# Side-chain swaps in a minibinder for adenosylmethionine decarboxylase

The binder covers a face of Actinomycetota adenosylmethionine decarboxylase built mostly from β-strands, where hydrophobic side chains mix with histidines, small polar residues and acidic groups. The 94-residue helical minibinder meets this sheet mainly through its first two helices.

Target sequence: MRLYAMDAWVRRPAVLTDVGTLRTSMYAAAEAGGATVVGEEFFVFPNGAVTGVLVLAQSHLSIHTWPELSLANVDLLSYGELRGDVVLRVLEERLDVERMNVTCIERAVG

Starting binder sequence: SEERRLRLALRVLENLADIYQAVIRNPSVSERQIFAILRTMDAIIRIFQRVFRSYDGDDRDELRREFDRVERRARRYRREFRRNYGDFFRRFYQ

Predicted complex (target, then binder):
Amino acid sequence: MRLYAMDAWVRRPAVLTDVGTLRTSMYAAAEAGGATVVGEEFFVFPNGAVTGVLVLAQSHLSIHTWPELSLANVDLLSYGELRGDVVLRVLEERLDVERMNVTCIERAVG
Amino acid sequence: SEERRLRLALRVLENLADIYQAVIRNPSVSERQIFAILRTMDAIIRIFQRVFRSYDGDDRDELRREFDRVERRARRYRREFRRNYGDFFRRFYQ
Repeated sequence: MRLYAMDAWVRRPAVLTDVGTLRTSMYAAAEAGGATVVGEEFFVFPNGAVTGVLVLAQSHLSIHTWPELSLANVDLLSYGELRGDVVLRVLEERLDVERMNVTCIERAVG
Repeated sequence: SEERRLRLALRVLENLADIYQAVIRNPSVSERQIFAILRTMDAIIRIFQRVFRSYDGDDRDELRREFDRVERRARRYRREFRRNYGDFFRRFYQ
């Protein structure tokens, strides 16, 4: 089991308050990575920030945006056949990411 | 099925709770990243509750007990985060 934590700085911060585009982008990324979506929840906070979560058949994909920092924090919990690299690459393309940092946290045996 | 969705939601919640415990002790993990985990748990709790409201399967009591257990962990972690990072928490929710 592996958690990918991506901090992505986007070229156009307007996308980070656009829940419709964020939702569509997350679904496209999840599908491209081979996941089936079984649940969703999206919230828009008073400052325009968005939290979106997709529950996948084996994991989850989440986004938490910080429009004032031009930043999206994307978490992907990955198991088995899920192509986590593909999920993150699709999000990078769709959100027009300028710079990113990906941290991988593994749950080791023992 | 609704049963499968409920069980998957519980599995993800349990994993996030364990990840929270690991990352709260990691000085390289920012408070924004820790907050994101808590927000994700809150969202999945809402998904579970929405599906569970009308669920009448034979395993309802089992699922409720498992959910109550992980929800108590999530509540404890939110209180802990608020105590340690109160100004951050207020700014984001204001």

All structures here are predicted, and each verdict on binding is computed from them, not measured. Every variant is built on the best design so far, the incumbent, and compared with it. Swaps always refer to binder residues.

## I19V+I44V

Predicted affinity is essentially unchanged by I19V+I44V. In helix 1, V19 keeps the isoleucine's contact with target L3, while in helix 2, position 44 shifts from target V53 to V55. Both sites seem to tolerate a shorter hydrophobic side chain.

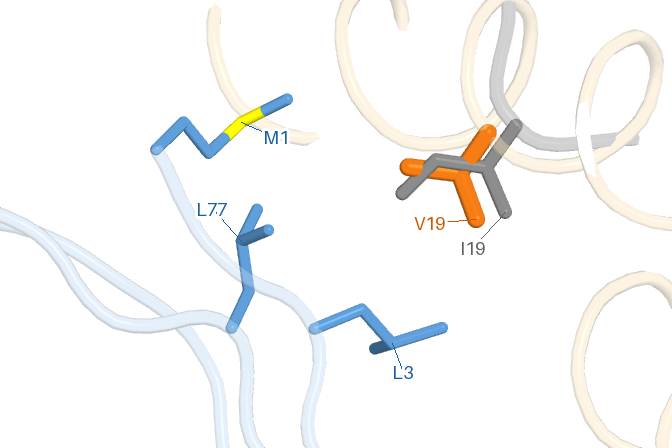
I19V near target M1, L3 and L77, with the old side chain gray, the new one orange and target residues blue. In every panel, a dashed line is a polar contact in that particular model; only those that persist from model to model count as bonds in the text.

## R32K

R32K decreases predicted affinity. The helix 2 arginine lies against target W66 and L71, and the lysine variant cannot be placed reliably. Since the charge is preserved, arginine's reach or flat guanidinium group may be what matters.

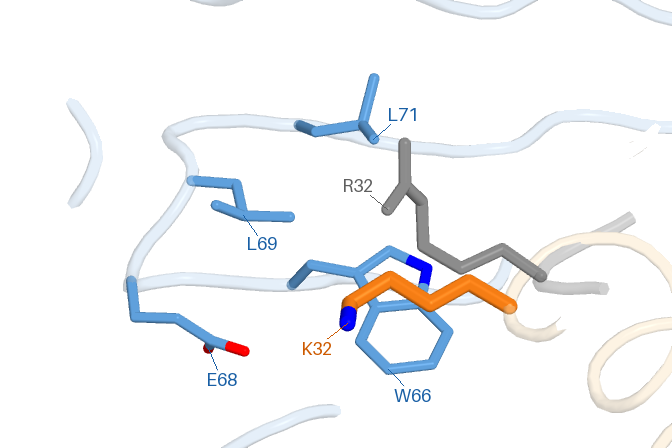
R32K beside target W66, E68, L69 and L71.

## R5G+N15S+R39H+F92I

With R5G+N15S+R39H+F92I, predicted affinity decreases. In the incumbent, R5 grazes target V38, N15 meets target M1, L77 and Y79, R39 lies on target F45 and H64, and F92 covers target F45 and W66. The variant's binding mode is uncertain, and no single swap can be blamed.

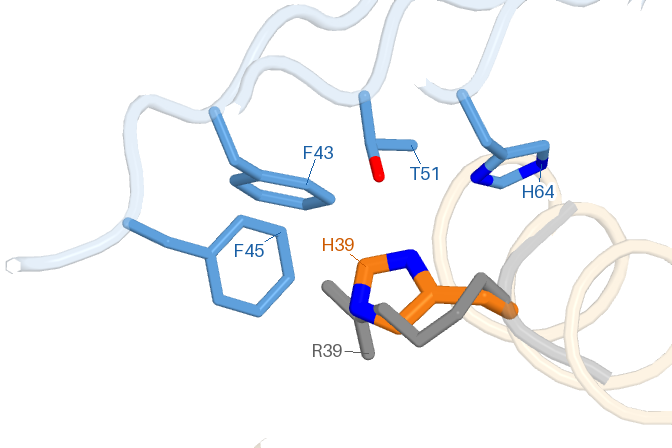
R39H near target F43, F45, T51 and H64.

## L16Y

Predicted affinity decreases with L16Y. The helix 1 leucine rests on target H60, and the tyrosine variant has no dependable placement. A rigid ring may be too bulky here.

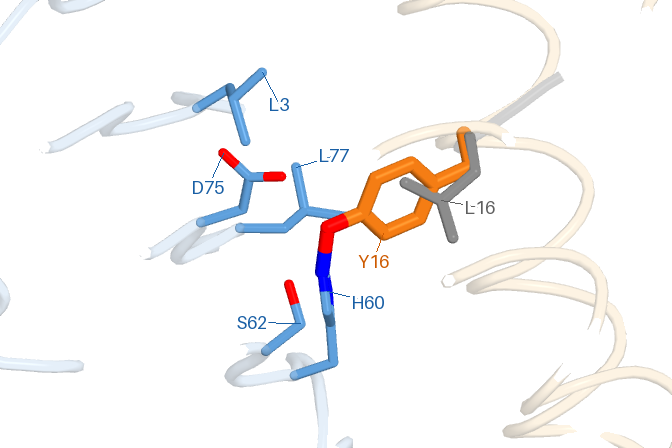
L16Y among target L3, H60, S62, D75 and L77.

## L8F+I19L

L8F+I19L leaves predicted affinity about level. F8 extends the leucine's contact with target A57 to V38 and Q58, and L19 stays on target L3. Binder N15 loses its hydrogen bond to target Y79, and the broader packing brings no net benefit.

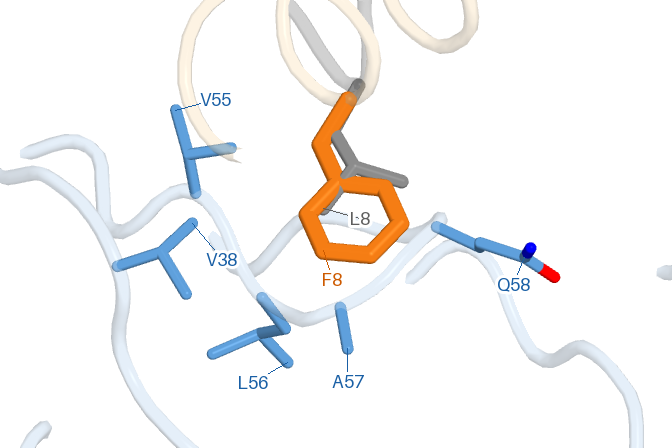
L8F near target V38, V55, A57 and Q58.

## N15A

N15A makes little difference to predicted affinity. Asparagine packs against target M1 and L77 and hydrogen-bonds to Y79, whereas alanine only brushes the latter two. Those contacts appear dispensable, although new hydrogen bonds from binder R39 to target T51 and H64 could be compensating.

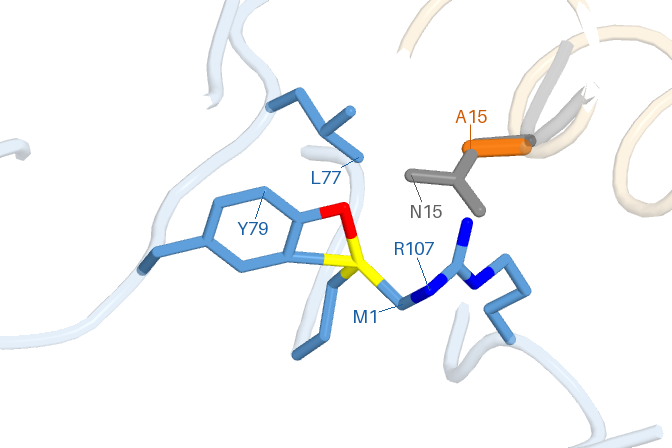
N15A near target M1, L77, Y79 and R107.

## L16F

L16F decreases predicted affinity. As with tyrosine, replacing the leucine on target H60 leaves the binder's placement uncertain. Phenylalanine has no hydroxyl, so the aromatic ring itself is the likely problem.

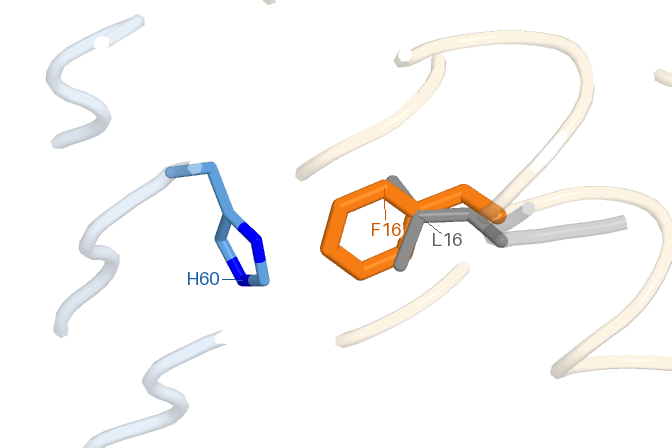
L16F next to target H60.

## R5I

Predicted affinity holds steady with R5I. Both side chains just skim target V38, so this site near the start of helix 1 probably contributes little. The starting design remains the incumbent.

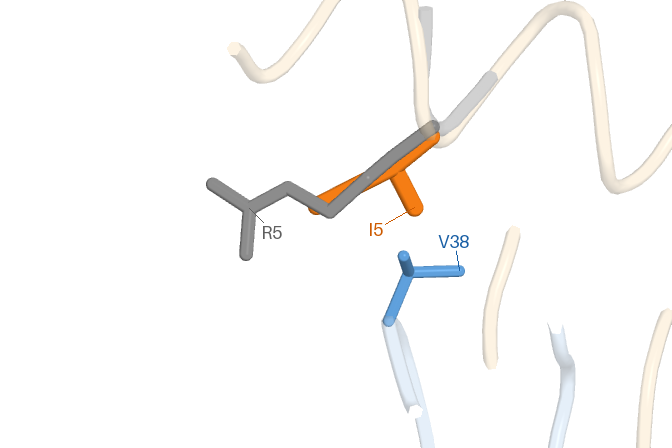
R5I beside target V38.

## L8Q

L8Q increases predicted affinity. Glutamine sits against target A57 just as leucine does, while binder R39 gains a hydrogen bond to target T51 and binder N15 loses one to target Y79. A polar side chain may suit this loop, but the contacts do not clearly explain the gain. This variant becomes the incumbent.

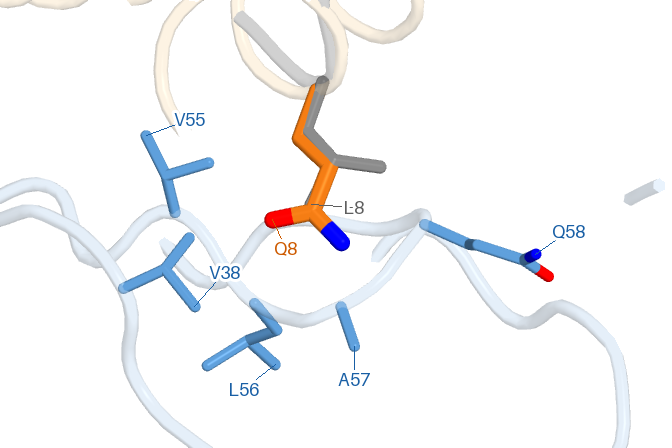
L8Q near target V38, V55, A57 and Q58.

## V12A+R39L+A43L+I44L

V12A+R39L+A43L+I44L brings a large increase in predicted affinity. Alanine at 43 meets target E41 and V53, and leucine there also covers T51 and G52. The other sites give up contacts. A12 loosens the valine's hold on target H60, and L44 keeps target V53 but leaves V55. L39 stays on target H64, without the arginine's packing against F45 or its hydrogen bonds to T51 and H64.

Filling space over the sheet with L43 is a plausible explanation, though no variant isolates it. All four swaps pass into the new incumbent.

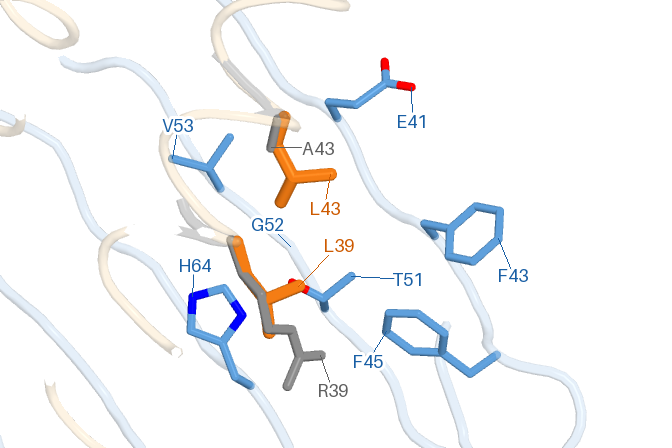
A43L and R39L over target E41, F43, F45, T51, G52, V53 and H64.

## L39N

Predicted affinity decreases with L39N. Leucine lies on target H64, whereas asparagine leaves that ring and touches T51. The short amide probably cannot replace the nonpolar surface that leucine offers the histidine.

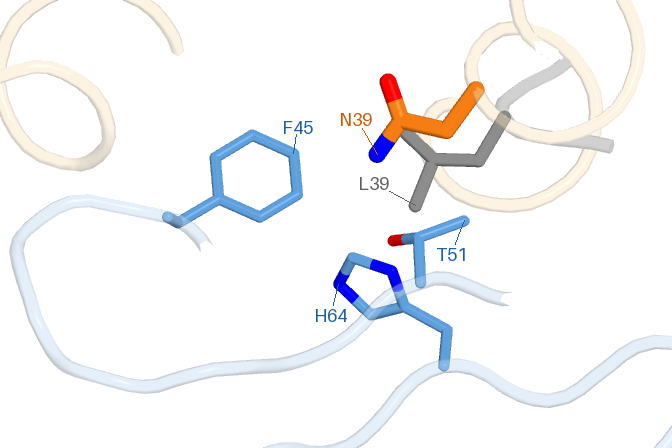
L39N near target F45, T51 and H64.

## L16Y+A36S+F88I+F92Y

L16Y+A36S+F88I+F92Y decreases predicted affinity sharply. Position 16 moves from target H60 to L77. S36 retains the alanine's packing and backbone hydrogen bond with target H64, and adds a hydrogen bond to D75. In helix 4, I88 reaches target W66 where phenylalanine has no lasting contact. Y92 keeps target W66, adds F45 and A49, and hydrogen-bonds to the T65 backbone.

Added contacts evidently need not mean a better design. L16Y is a suspect, since it is unfavorable alone, but the others may share the cost.

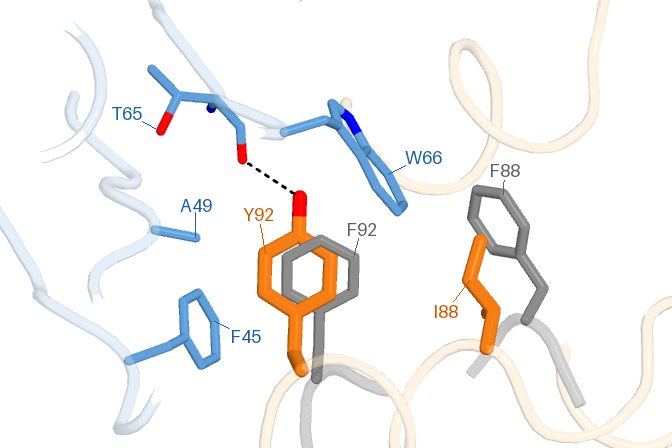
F92Y and F88I near target F45, A49, T65 and W66.

## V29F+I37F

Predicted affinity increases with V29F+I37F. In the loop before helix 2, V29 meets only target I105, while F29 spreads across L3, A5, T103 and I105. F37 turns the isoleucine's glancing approach to target L3 and D75 into closer packing. Better coverage of this largely nonpolar patch may outweigh the lost salt bridge between binder D18 and target R107. Both swaps join the incumbent.

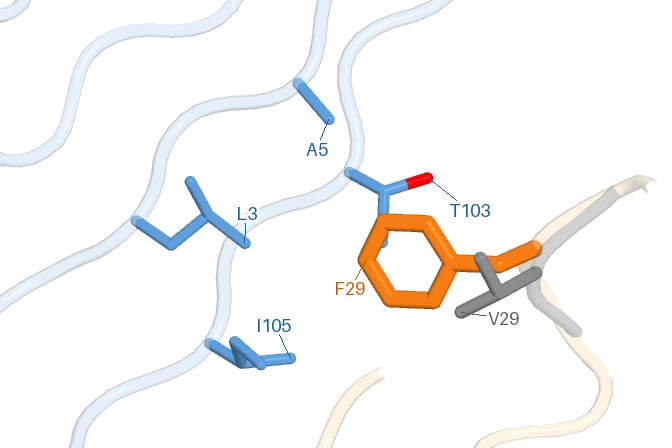
V29F against target L3, A5, T103 and I105.

## T40S+Y77L

A steep decrease in predicted affinity follows T40S+Y77L. Serine preserves the threonine's hydrogen bonds to target S62 and H64 but loses its packing on V53, H60 and S62, which suggests that the methyl group matters. Position 77, in helix 3, has no consistent target contact in either form, yet its swap could disturb the binder's fold.

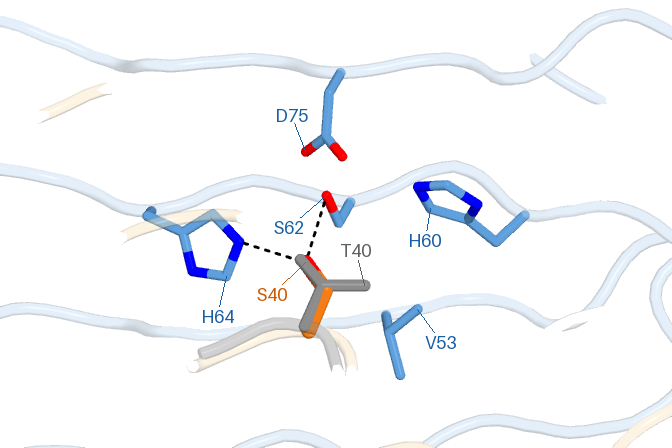
T40S among target V53, H60, S62, H64 and D75.

## V23L+F35W+L43I+L44I

With V23L+F35W+L43I+L44I, predicted affinity decreases markedly. Position 23 still only grazes target L3 and I105, and W35 meets target W66 more fully than phenylalanine does. Position 44 extends from target V53 to V55 and H60. However, I43 loses the leucine's contacts with target T51 and G52, and binder F37 leaves target D75. Isoleucine's branching near the backbone may fit poorly at 43, though the four effects cannot be separated.

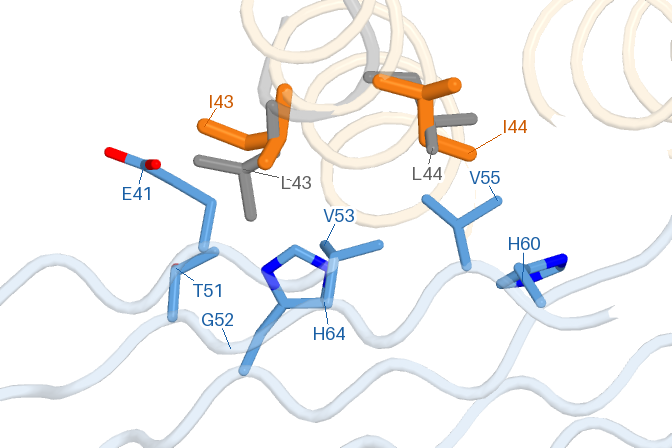
L43I and L44I over target E41, T51, G52, V53, V55, H60 and H64.

## R5E+A9E+R32P+R46F

R5E+A9E+R32P+R46F causes a large decrease in predicted affinity. E5 skims target V38 as arginine does, E9 comes closer to target V55 than alanine, and F46 keeps the arginine's packing on target E41. P32 retains target W66 but loses L71. Nearby, binder T40 leaves target V53 and binder L43 leaves target E41.

Proline may distort helix 2, and the loss of positive charge may be unwelcome near the target's glutamates. Neither idea is tested separately.

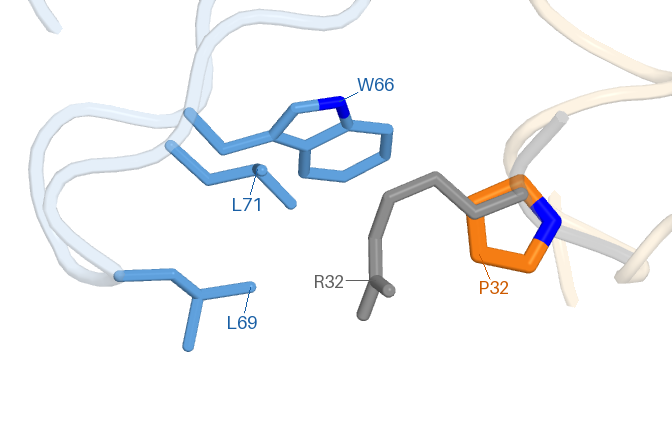
R32P near target W66, L69 and L71.

## M41G

Predicted affinity decreases greatly with M41G, although neither residue makes a stable target contact. The neighboring binder residue T40 loses its packing on target V53. Glycine probably destabilizes helix 2 or removes internal support that holds the binding face in position.

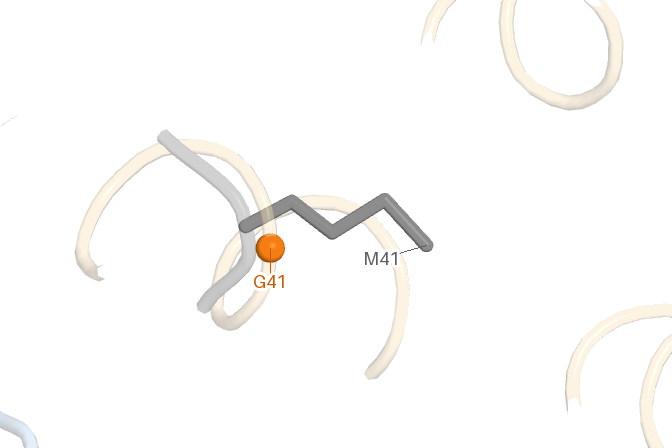
M41G, with no target residue close enough to be drawn.

## N15S+F37L

N15S+F37L leaves predicted affinity much the same. Position 15 stays on target M1 and trades a hydrogen bond to the Q58 backbone for one to Y79. L37 meets target L3 and D75 as phenylalanine does, so an aromatic ring seems unnecessary there. The incumbent stands.

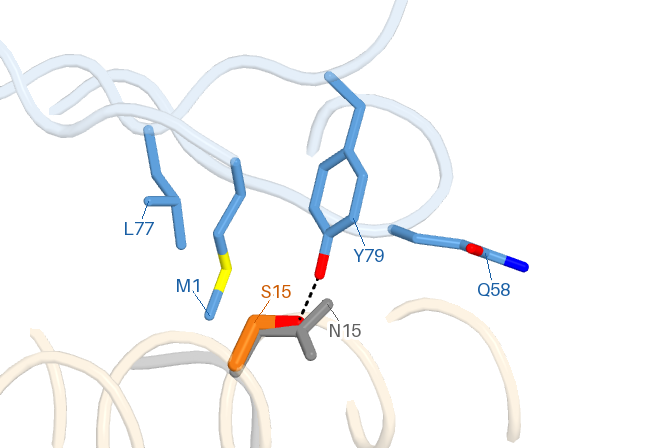
N15S near target M1, Q58, L77 and Y79.

## The resulting design

The best design carries L8Q+V12A+V29F+I37F+R39L+A43L+I44L. Its predicted affinity is far above that of the start, and its interface is modelled with confidence.

Final binder sequence: SEERRLRQALRALENLADIYQAVIRNPSFSERQIFAFLLTMDLLIRIFQRVFRSYDGDDRDELRREFDRVERRARRYRREFRRNYGDFFRRFYQ

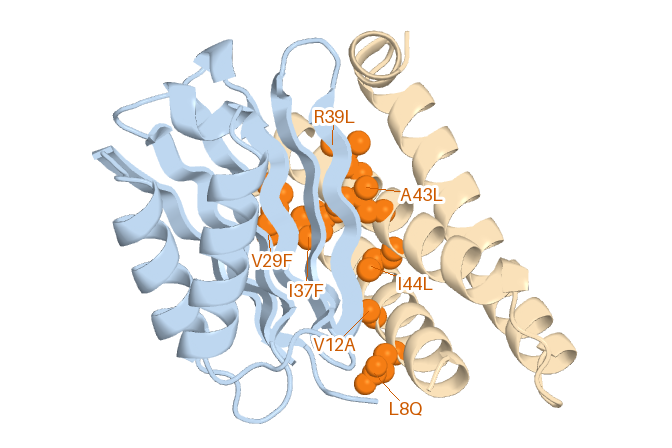
The whole final complex, with the target pale blue, the binder pale orange and side chains that differ from the start as orange spheres.

## What this target wants from a binder

The predictions favor a well-supported helix 2 lying across the sheet. At its center, binder T40 combines packing on target V53, H60 and S62 with hydrogen bonds to S62 and H64. Around it, the favored design has A36 and L39 on target H64, L43 over target T51, G52 and V53, and an aliphatic residue at 44. Binder R32 lies on target W66 and L71, and binder R50 forms a salt bridge with target E41, though R50 is never varied.

Beside this center, the predictions favor leucine at 16 against target H60 and glutamine at 8 by target A57. A broad hydrophobic side chain at 29 appears to suit target L3, A5, T103 and I105, with phenylalanine or leucine at 37. Binder positions 5, 15 and 19 look more forgiving.

The predictions disfavor aromatic rings at 16, lysine at 32, asparagine at 39 and glycine at 41. Proline at 32, serine at 40 and isoleucine at 43 also call for caution, although each appears only alongside other swaps.